Scientist: How does a helical binder cover a site where nonpolar strand residues lie among charged side chains and loops with exposed backbone? The target is a PqqD family protein from Streptomyces, and the binder is an 85-residue minibinder.

The target sequence is: MPLLQLTERTAFDPADGAGILLGGSQGDYFELNPVATLMLQAALRYDTAEEAVSHLRERIDASEDTLREGLADLTAQLAEKRLAEPGRTPTSSS

The starting binder is: SNKTFKELKKEMRELKKAFKELVKELKKQRKSASGELKKEYSNKIRKLNFMIRISEEEYGKEELDFFVGIHKEVYKEVKEFLKNN

The predicted pose of the binder on its target:
Amino acid sequence: MPLLQLTERTAFDPADGAGILLGGSQGDYFELNPVATLMLQAALRYDTAEEAVSHLRERIDASEDTLREGLADLTAQLAEKRLAEPGRTPTSSS
Amino acid sequence: SNKTFKELKKEMRELKKAFKELVKELKKQRKSASGELKKEYSNKIRKLNFMIRISEEEYGKEELDFFVGIHKEVYKEVKEFLKNN
């Protein structure tokens, strides 16, 4: 079970590195910068924050703490808009 | 909404056709645009092509009703953009 699952009212296109989301509670449209796109793709793919951050460290020049904070912030924003829901994996996992 | 699943499917098919026409018009106007405006046309074309793909997916009635609503709002916004440029 990945860190995040898109809700049934959400569509996501990773595009060529600048992803787009549509849907959620308000029908919001979001354009993601390349870093946010990579973070969302990792959150949709990996079961733990540790795995996702390890993957992201190979692609983004940022500290583990920075990536963990960014992942948590993205998660909170998408959940607030009902674009995604946390999986069963604890968010504090590293 | 009070619409049936069959009615929603029909509306989405009509929106798909309408979106394809919007993309054609956006591409036409983009040819004479430059700089930041040309990027804006390209971003709108990208958004509409994404929404055309959404219109081709299978959804339950409630989700279809939701996306039909979004497609209608975006149609209005892009029509206004084309009118003003």

Colleague: It has to bury the nonpolar surface while accommodating the polar groups around it. Here the binder's second helix lies mainly against the strands, and its third mainly against the loops. Every structure and shift in binding we discuss is a computational prediction, with no measurement behind it.

Scientist: What happens with p.Phe66Glu/p.Phe67Leu, in the binder's third helix?

Colleague: The predicted effect is negative. In the starting design, our baseline, Phe66 rests against target Arg9, Gly23 and Gly27, and Phe67 against target Arg9 and Thr10. The candidate has no reliable placement, so its contacts are unknown. Flat rings probably cover these loops better than a carboxylate and a smaller aliphatic group, though the two effects cannot be separated.

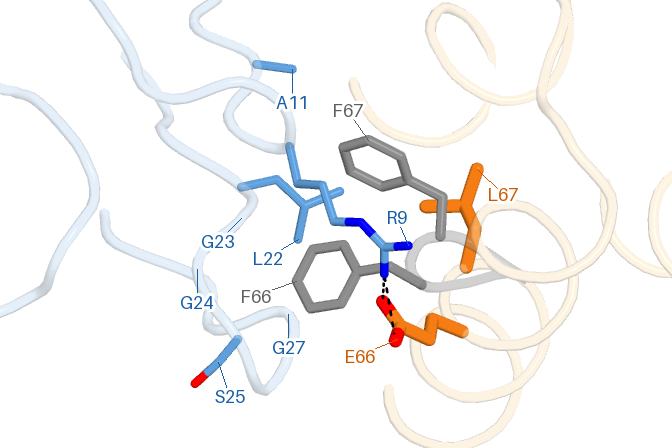
The binder changes p.Phe66Glu/p.Phe67Leu, with old side chains gray, new ones orange, and target residues including Arg9, Gly23 and Gly27 blue. These views use one predicted model apiece and draw its polar contacts as dashes; the discussion ignores those that don't recur across predictions.

Scientist: And p.Asn43Thr/p.Arg46Gly, in the second helix?

Colleague: That pair is expected to reduce affinity. Binder Asn43 only grazes target Glu31, whereas Arg46 hydrogen-bonds to the backbone of target Ala18. No convincing complex emerges for the candidate. Glycine has no side chain to make that bond and tends to destabilize helices, so it is the likelier cause, although threonine may contribute.

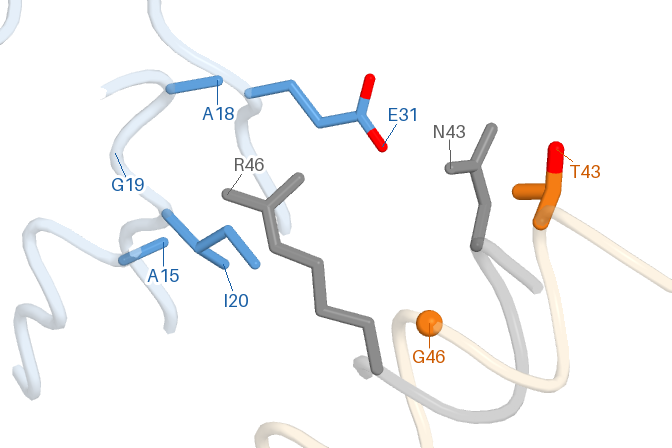
Binder p.Asn43Thr/p.Arg46Gly near target Ala18, Ile20 and Glu31.

Scientist: How does p.Asn43Arg/p.Phe66Glu fare?

Colleague: It is predicted to be deleterious, and the binding geometry is uncertain. An arginine could in principle reach target Glu31, but nothing shows that it does. Glutamate at binder position 66 again puts a charge where a ring covers the target's glycines, and burying it there would probably be costly.

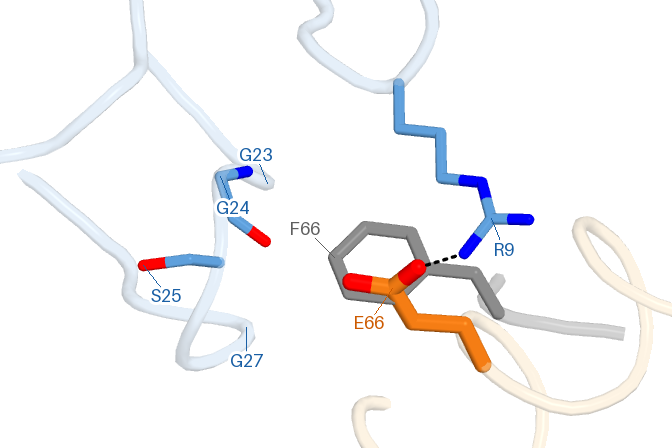
Binder p.Phe66Glu beside target Arg9, Gly23 and Gly27.

Scientist: What about p.Glu73Lys alone?

Colleague: It is predicted to be neutral, so the baseline stays. Neither glutamate nor lysine at this third-helix position keeps a steady contact with the target in this setting, which fits a charge reversal having little effect.

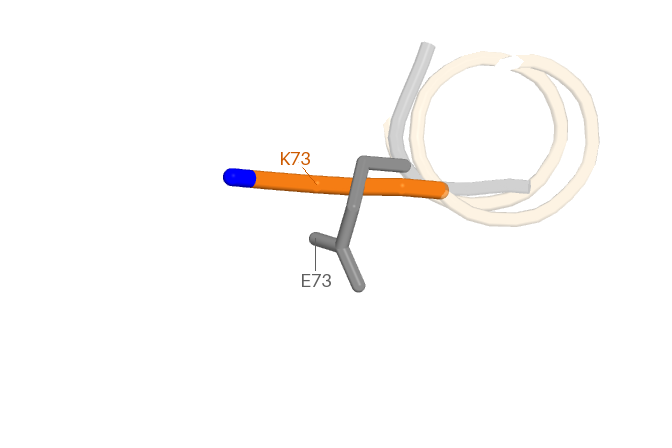
Binder p.Glu73Lys, with no target residue close enough to be drawn.

Scientist: What does p.Arg46Lys/p.Phe67Arg do?

Colleague: It is predicted to diminish binding, with no dependable docking arrangement. Lysine keeps the charge of binder Arg46 but may not reproduce its hydrogen bond to target Ala18. Arginine at position 67 would bring a positive charge near target Arg9, where the phenyl ring sits. Either could be responsible.

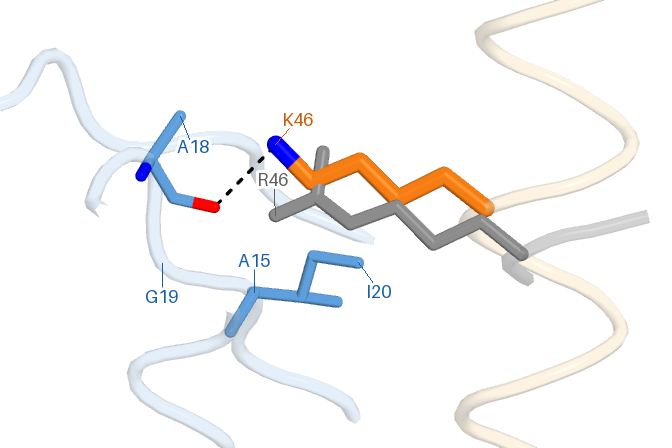
Binder p.Arg46Lys with target Ala15, Ala18, Gly19 and Ile20.

Scientist: Suppose we exchange one aromatic for another, with p.Phe66Trp?

Colleague: The modelled interface deteriorates. The fit of binder Phe66 against target Arg9, Gly23 and Gly27 gives way to an unresolved arrangement. Since this is a single change, aromatic character alone seems insufficient here. The larger indole may not fit so close to the loop backbone.

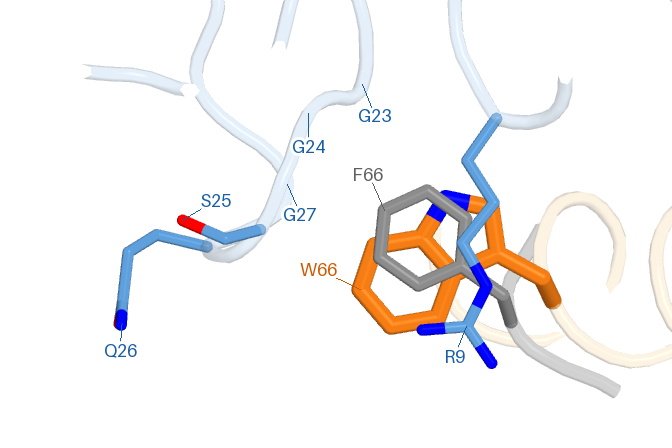
Binder p.Phe66Trp beside target Arg9 and the stretch from Gly23 to Gly27.

Scientist: And at the neighbouring position, p.Phe67Ser?

Colleague: Affinity is expected to fall. The candidate cannot be placed with confidence, but a small, polar serine is unlikely to replace the ring's packing on target Arg9 and Thr10. This isolates binder Phe67 as a contributor in its own right.

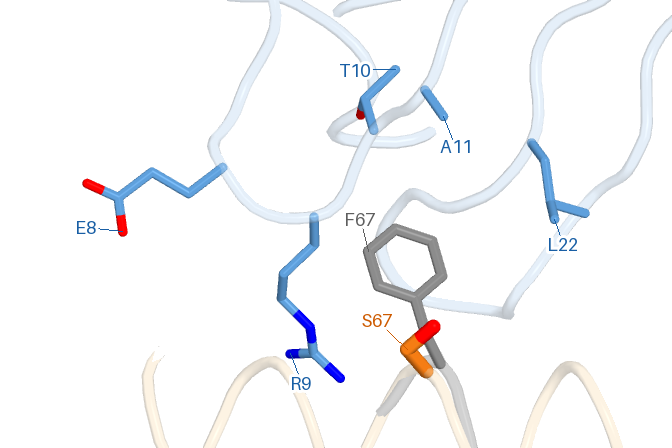
Binder p.Phe67Ser, laid onto the earlier design's pose, near target Arg9, Thr10 and Leu22.

Scientist: What comes of p.Arg46Lys/p.Glu77Met?

Colleague: The predicted effect is negative, and no trustworthy bound structure results. Binder Glu77, in the third helix, has no steady target partner, so suspicion falls on Arg46 and its bond to target Ala18. Arginine's planar, multi-donor tip may suit that backbone better than lysine's amine, though an indirect effect of methionine remains possible.

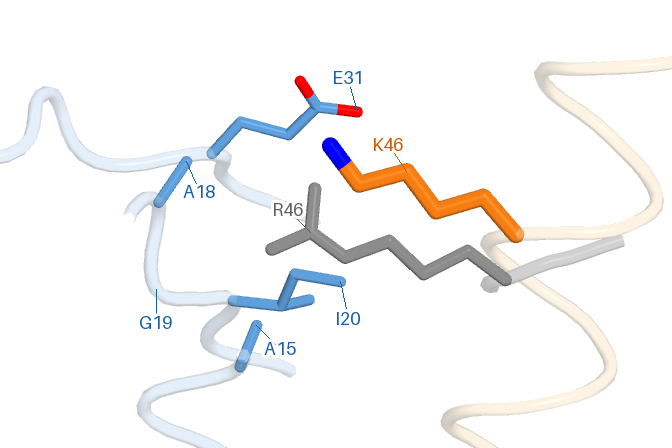
Binder p.Arg46Lys near target Ala15, Ala18, Ile20 and Glu31.

Scientist: How about p.Arg46Trp/p.Phe50Ile?

Colleague: This candidate is predicted to diminish binding. Binder Phe50 sits centrally, reaching from the second helix to target Ala11, Phe12, Asp13, Ile20, Leu21 and Leu22. Isoleucine probably cannot span that patch, and tryptophan may forfeit the bond to target Ala18. With the new geometry undetermined, both explanations remain inferences.

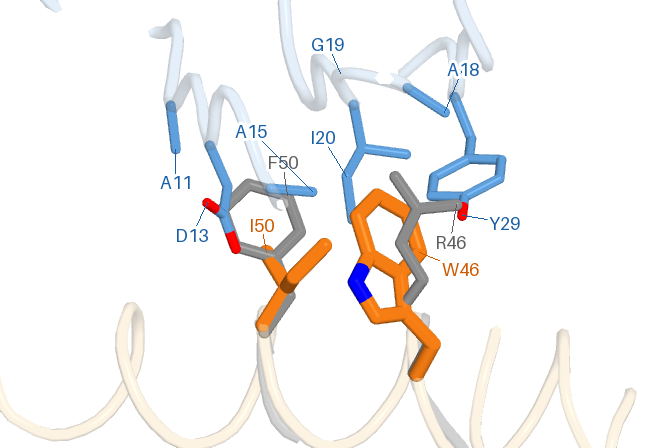
Binder p.Arg46Trp/p.Phe50Ile, laid onto the earlier design's pose, with target Ala11, Asp13, Ala18 and Ile20.

Scientist: What is the outcome of p.Glu63Val, in the third helix?

Colleague: It is expected to enhance affinity, and it becomes the baseline. Binder Glu63 packs against target Glu8, putting two negative charges close together. Valine keeps the packing without the charge, so relief of repulsion is the likely explanation.

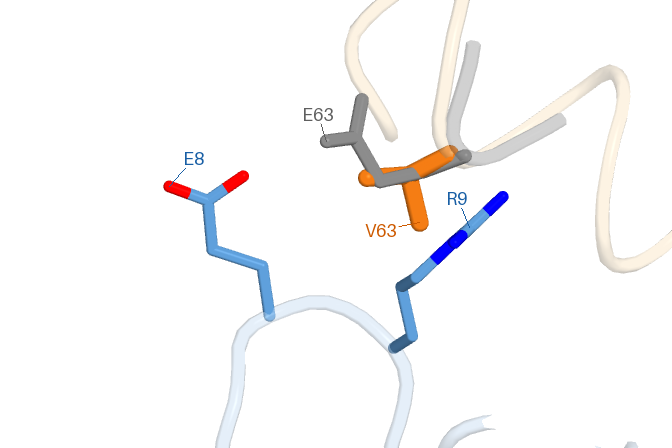
Binder p.Glu63Val beside target Glu8 and Arg9.

Scientist: On that baseline, what about p.Ile54Lys/p.Phe67Asn?

Colleague: It is predicted to be strongly deleterious. In the baseline, binder Ile54 lies on target Ala11 and Leu22, and Phe67 on target Arg9, while the candidate finds no credible fit. Lysine would bring a charge onto nonpolar strand residues just as asparagine removes a ring, plausibly undermining the packing of both helices.

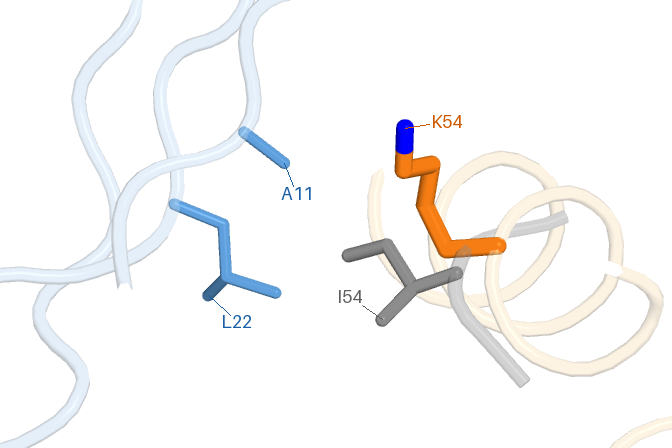
Binder p.Ile54Lys with target Ala11 and Leu22.

Scientist: And p.Lys47Leu/p.Glu73Lys?

Colleague: The modelled interface improves greatly, and both changes enter the baseline. In the second helix, Lys47 touches target Tyr29, whereas Leu47 reaches both Tyr29 and Ile20, a good match for a nonpolar side chain. Unlike Glu73, binder Lys73 hydrogen-bonds to the backbone of target Gly27 and forms a salt bridge with Asp28. Binder Arg46 also gains packing on target Ala15, and binder Val74 on target Tyr29.

Scientist: Why would Lys73 make contacts now, when alone it makes none?

Colleague: Perhaps Leu47, or the Val63 already present, settles the binder so that the lysine can reach. No candidate isolates the leucine, so the predicted gain belongs to the pair.

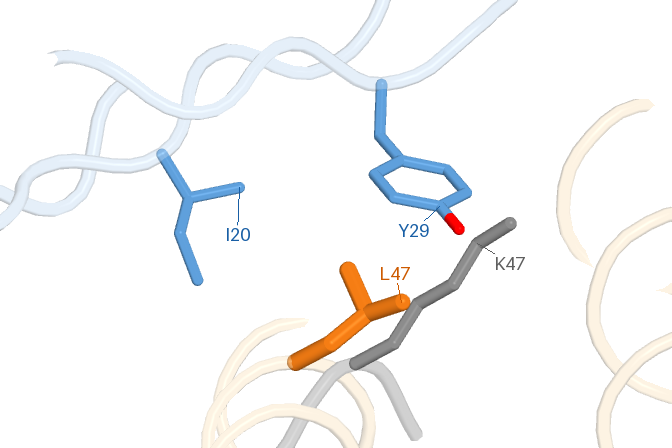
Binder p.Lys47Leu with target Ile20 and Tyr29.

Scientist: What follows from p.Arg53Asn/p.Lys73Gln?

Colleague: The pair is expected to reduce affinity. Binder Arg53, in the second helix, loses its salt bridge to target Asp13, and position 73 loses its links to target Gly27 and Asp28. Neither amide finds a steady partner. Binder Phe67 picks up target Thr10, but binder Ile54 comes off target Leu22. Positive charges seem to suit these aspartates better than shorter, neutral groups.

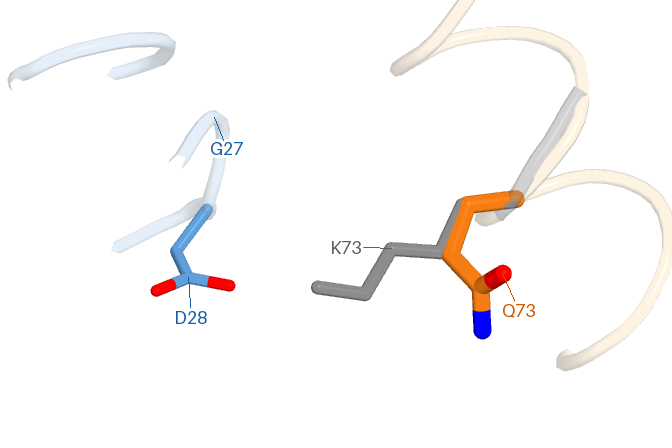
Binder p.Lys73Gln near target Gly27 and Asp28.

Scientist: How does p.Phe50Val/p.Phe67Val compare with the baseline?

Colleague: The predicted effect is strongly negative, leaving no well-defined complex. In the baseline, binder Phe50 covers the strand patch around target Ala11 and Ile20, while Phe67 meets target Arg9 and Leu22. Valines are still hydrophobic but much smaller, so the likely problem is lost reach and surface at one or both positions.

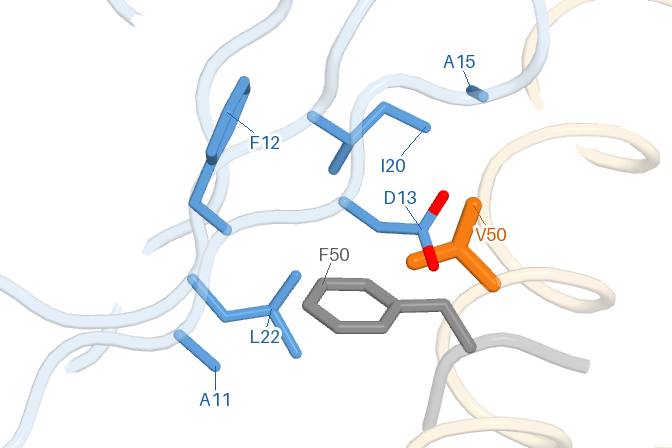
Binder p.Phe50Val with target Ala11, Phe12, Asp13, Ile20 and Leu22.

Scientist: What about p.Arg53His by itself?

Colleague: Binding is predicted to diminish. The salt bridge to target Asp13 disappears, and histidine, shorter and mostly uncharged, makes no lasting contact instead. Binder Phe50 also loses target Leu22, and binder Val63 loses target Glu8, which suggests that the bridge helps position the wider interface.

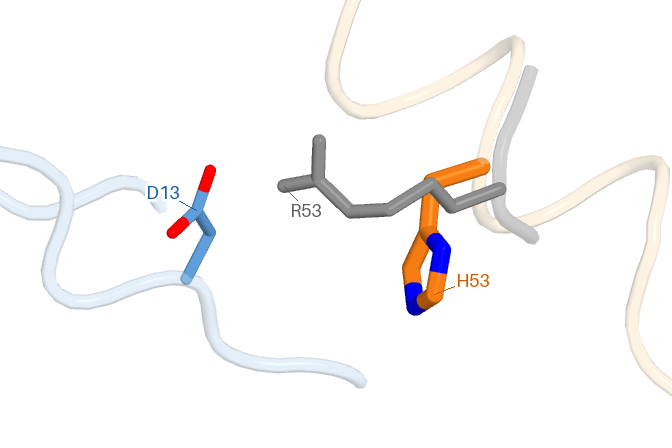
Binder p.Arg53His beside target Asp13.

Scientist: And p.Ile54Val, in the second helix?

Colleague: That change is predicted to boost binding and is carried forward. Isoleucine touches target Ala11 and Leu22, while valine keeps only Leu22. Elsewhere, binder Phe67 gains target Thr10 and binder Ile70 gains target Asp28. The local contacts do not explain the gain, but a side chain one carbon smaller may let the third helix settle against the loops.

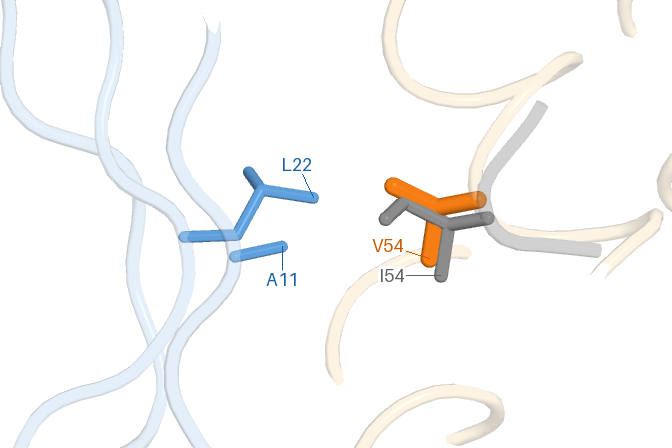
Binder p.Ile54Val with target Ala11 and Leu22.

Scientist: What does p.Phe50Glu/p.Val63Arg give?

Colleague: The modelled interface deteriorates sharply, and the binder's position becomes uncertain. Glutamate would replace the central ring with a negative charge beside target Asp13, Ile20 and Leu22. Arginine might in principle pair with target Glu8, which binder Val63 touches, but its own effect cannot be read from this combination.

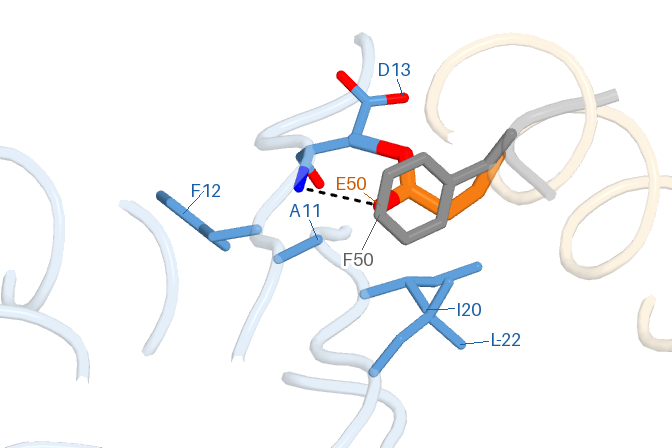
Binder p.Phe50Glu with target Ala11, Phe12, Asp13, Ile20 and Leu22.

Scientist: Which design comes out best overall?

Colleague: The one carrying p.Lys47Leu/p.Ile54Val/p.Glu63Val/p.Glu73Lys, which is predicted to bind far better than the start and has a confidently modelled interface. In that complex, binder Glu62 forms a salt bridge with target Arg9. Binder Leu47 retains target Tyr29 and Lys73 retains target Gly27, but their respective contacts with Ile20 and Asp28 are absent, so those seem less secure.

Its sequence is: SNKTFKELKKEMRELKKAFKELVKELKKQRKSASGELKKEYSNKIRLLNFMIRVSEEEYGKEVLDFFVGIHKKVYKEVKEFLKNN

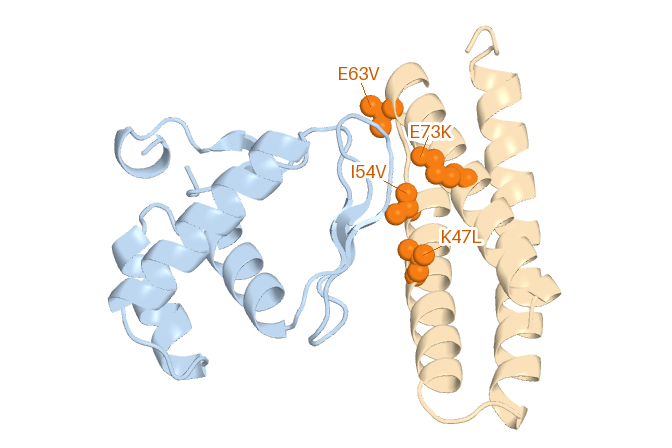
The whole final complex, with the target pale blue, the binder pale orange, and side chains that differ from the start as orange spheres.

Scientist: So what does this target want from a binder?

Colleague: The predictions favor a closely fitted nonpolar core. On the binder's second helix, that means Phe50 across the strands, Leu47 on target Tyr29, and Met51 with a compact Val54 on target Leu22. On the third, they favor phenylalanines at 66 and 67 against the loops around target Arg9, and an uncharged valine at 63 beside target Glu8.

Around that core, they favor long, positive binder side chains: Arg53 for target Asp13, Arg46 for the backbone of target Ala18, and Lys73, in company with Leu47, for the backbone of target Gly27. The evidence for positions 46, 47 and 50 comes only from combined changes, so it is less direct. The predictions argue against an acid facing target Glu8, charges in the core, smaller replacements for the phenylalanines, tryptophan at 66, and shortening the arginines that reach the target's polar groups.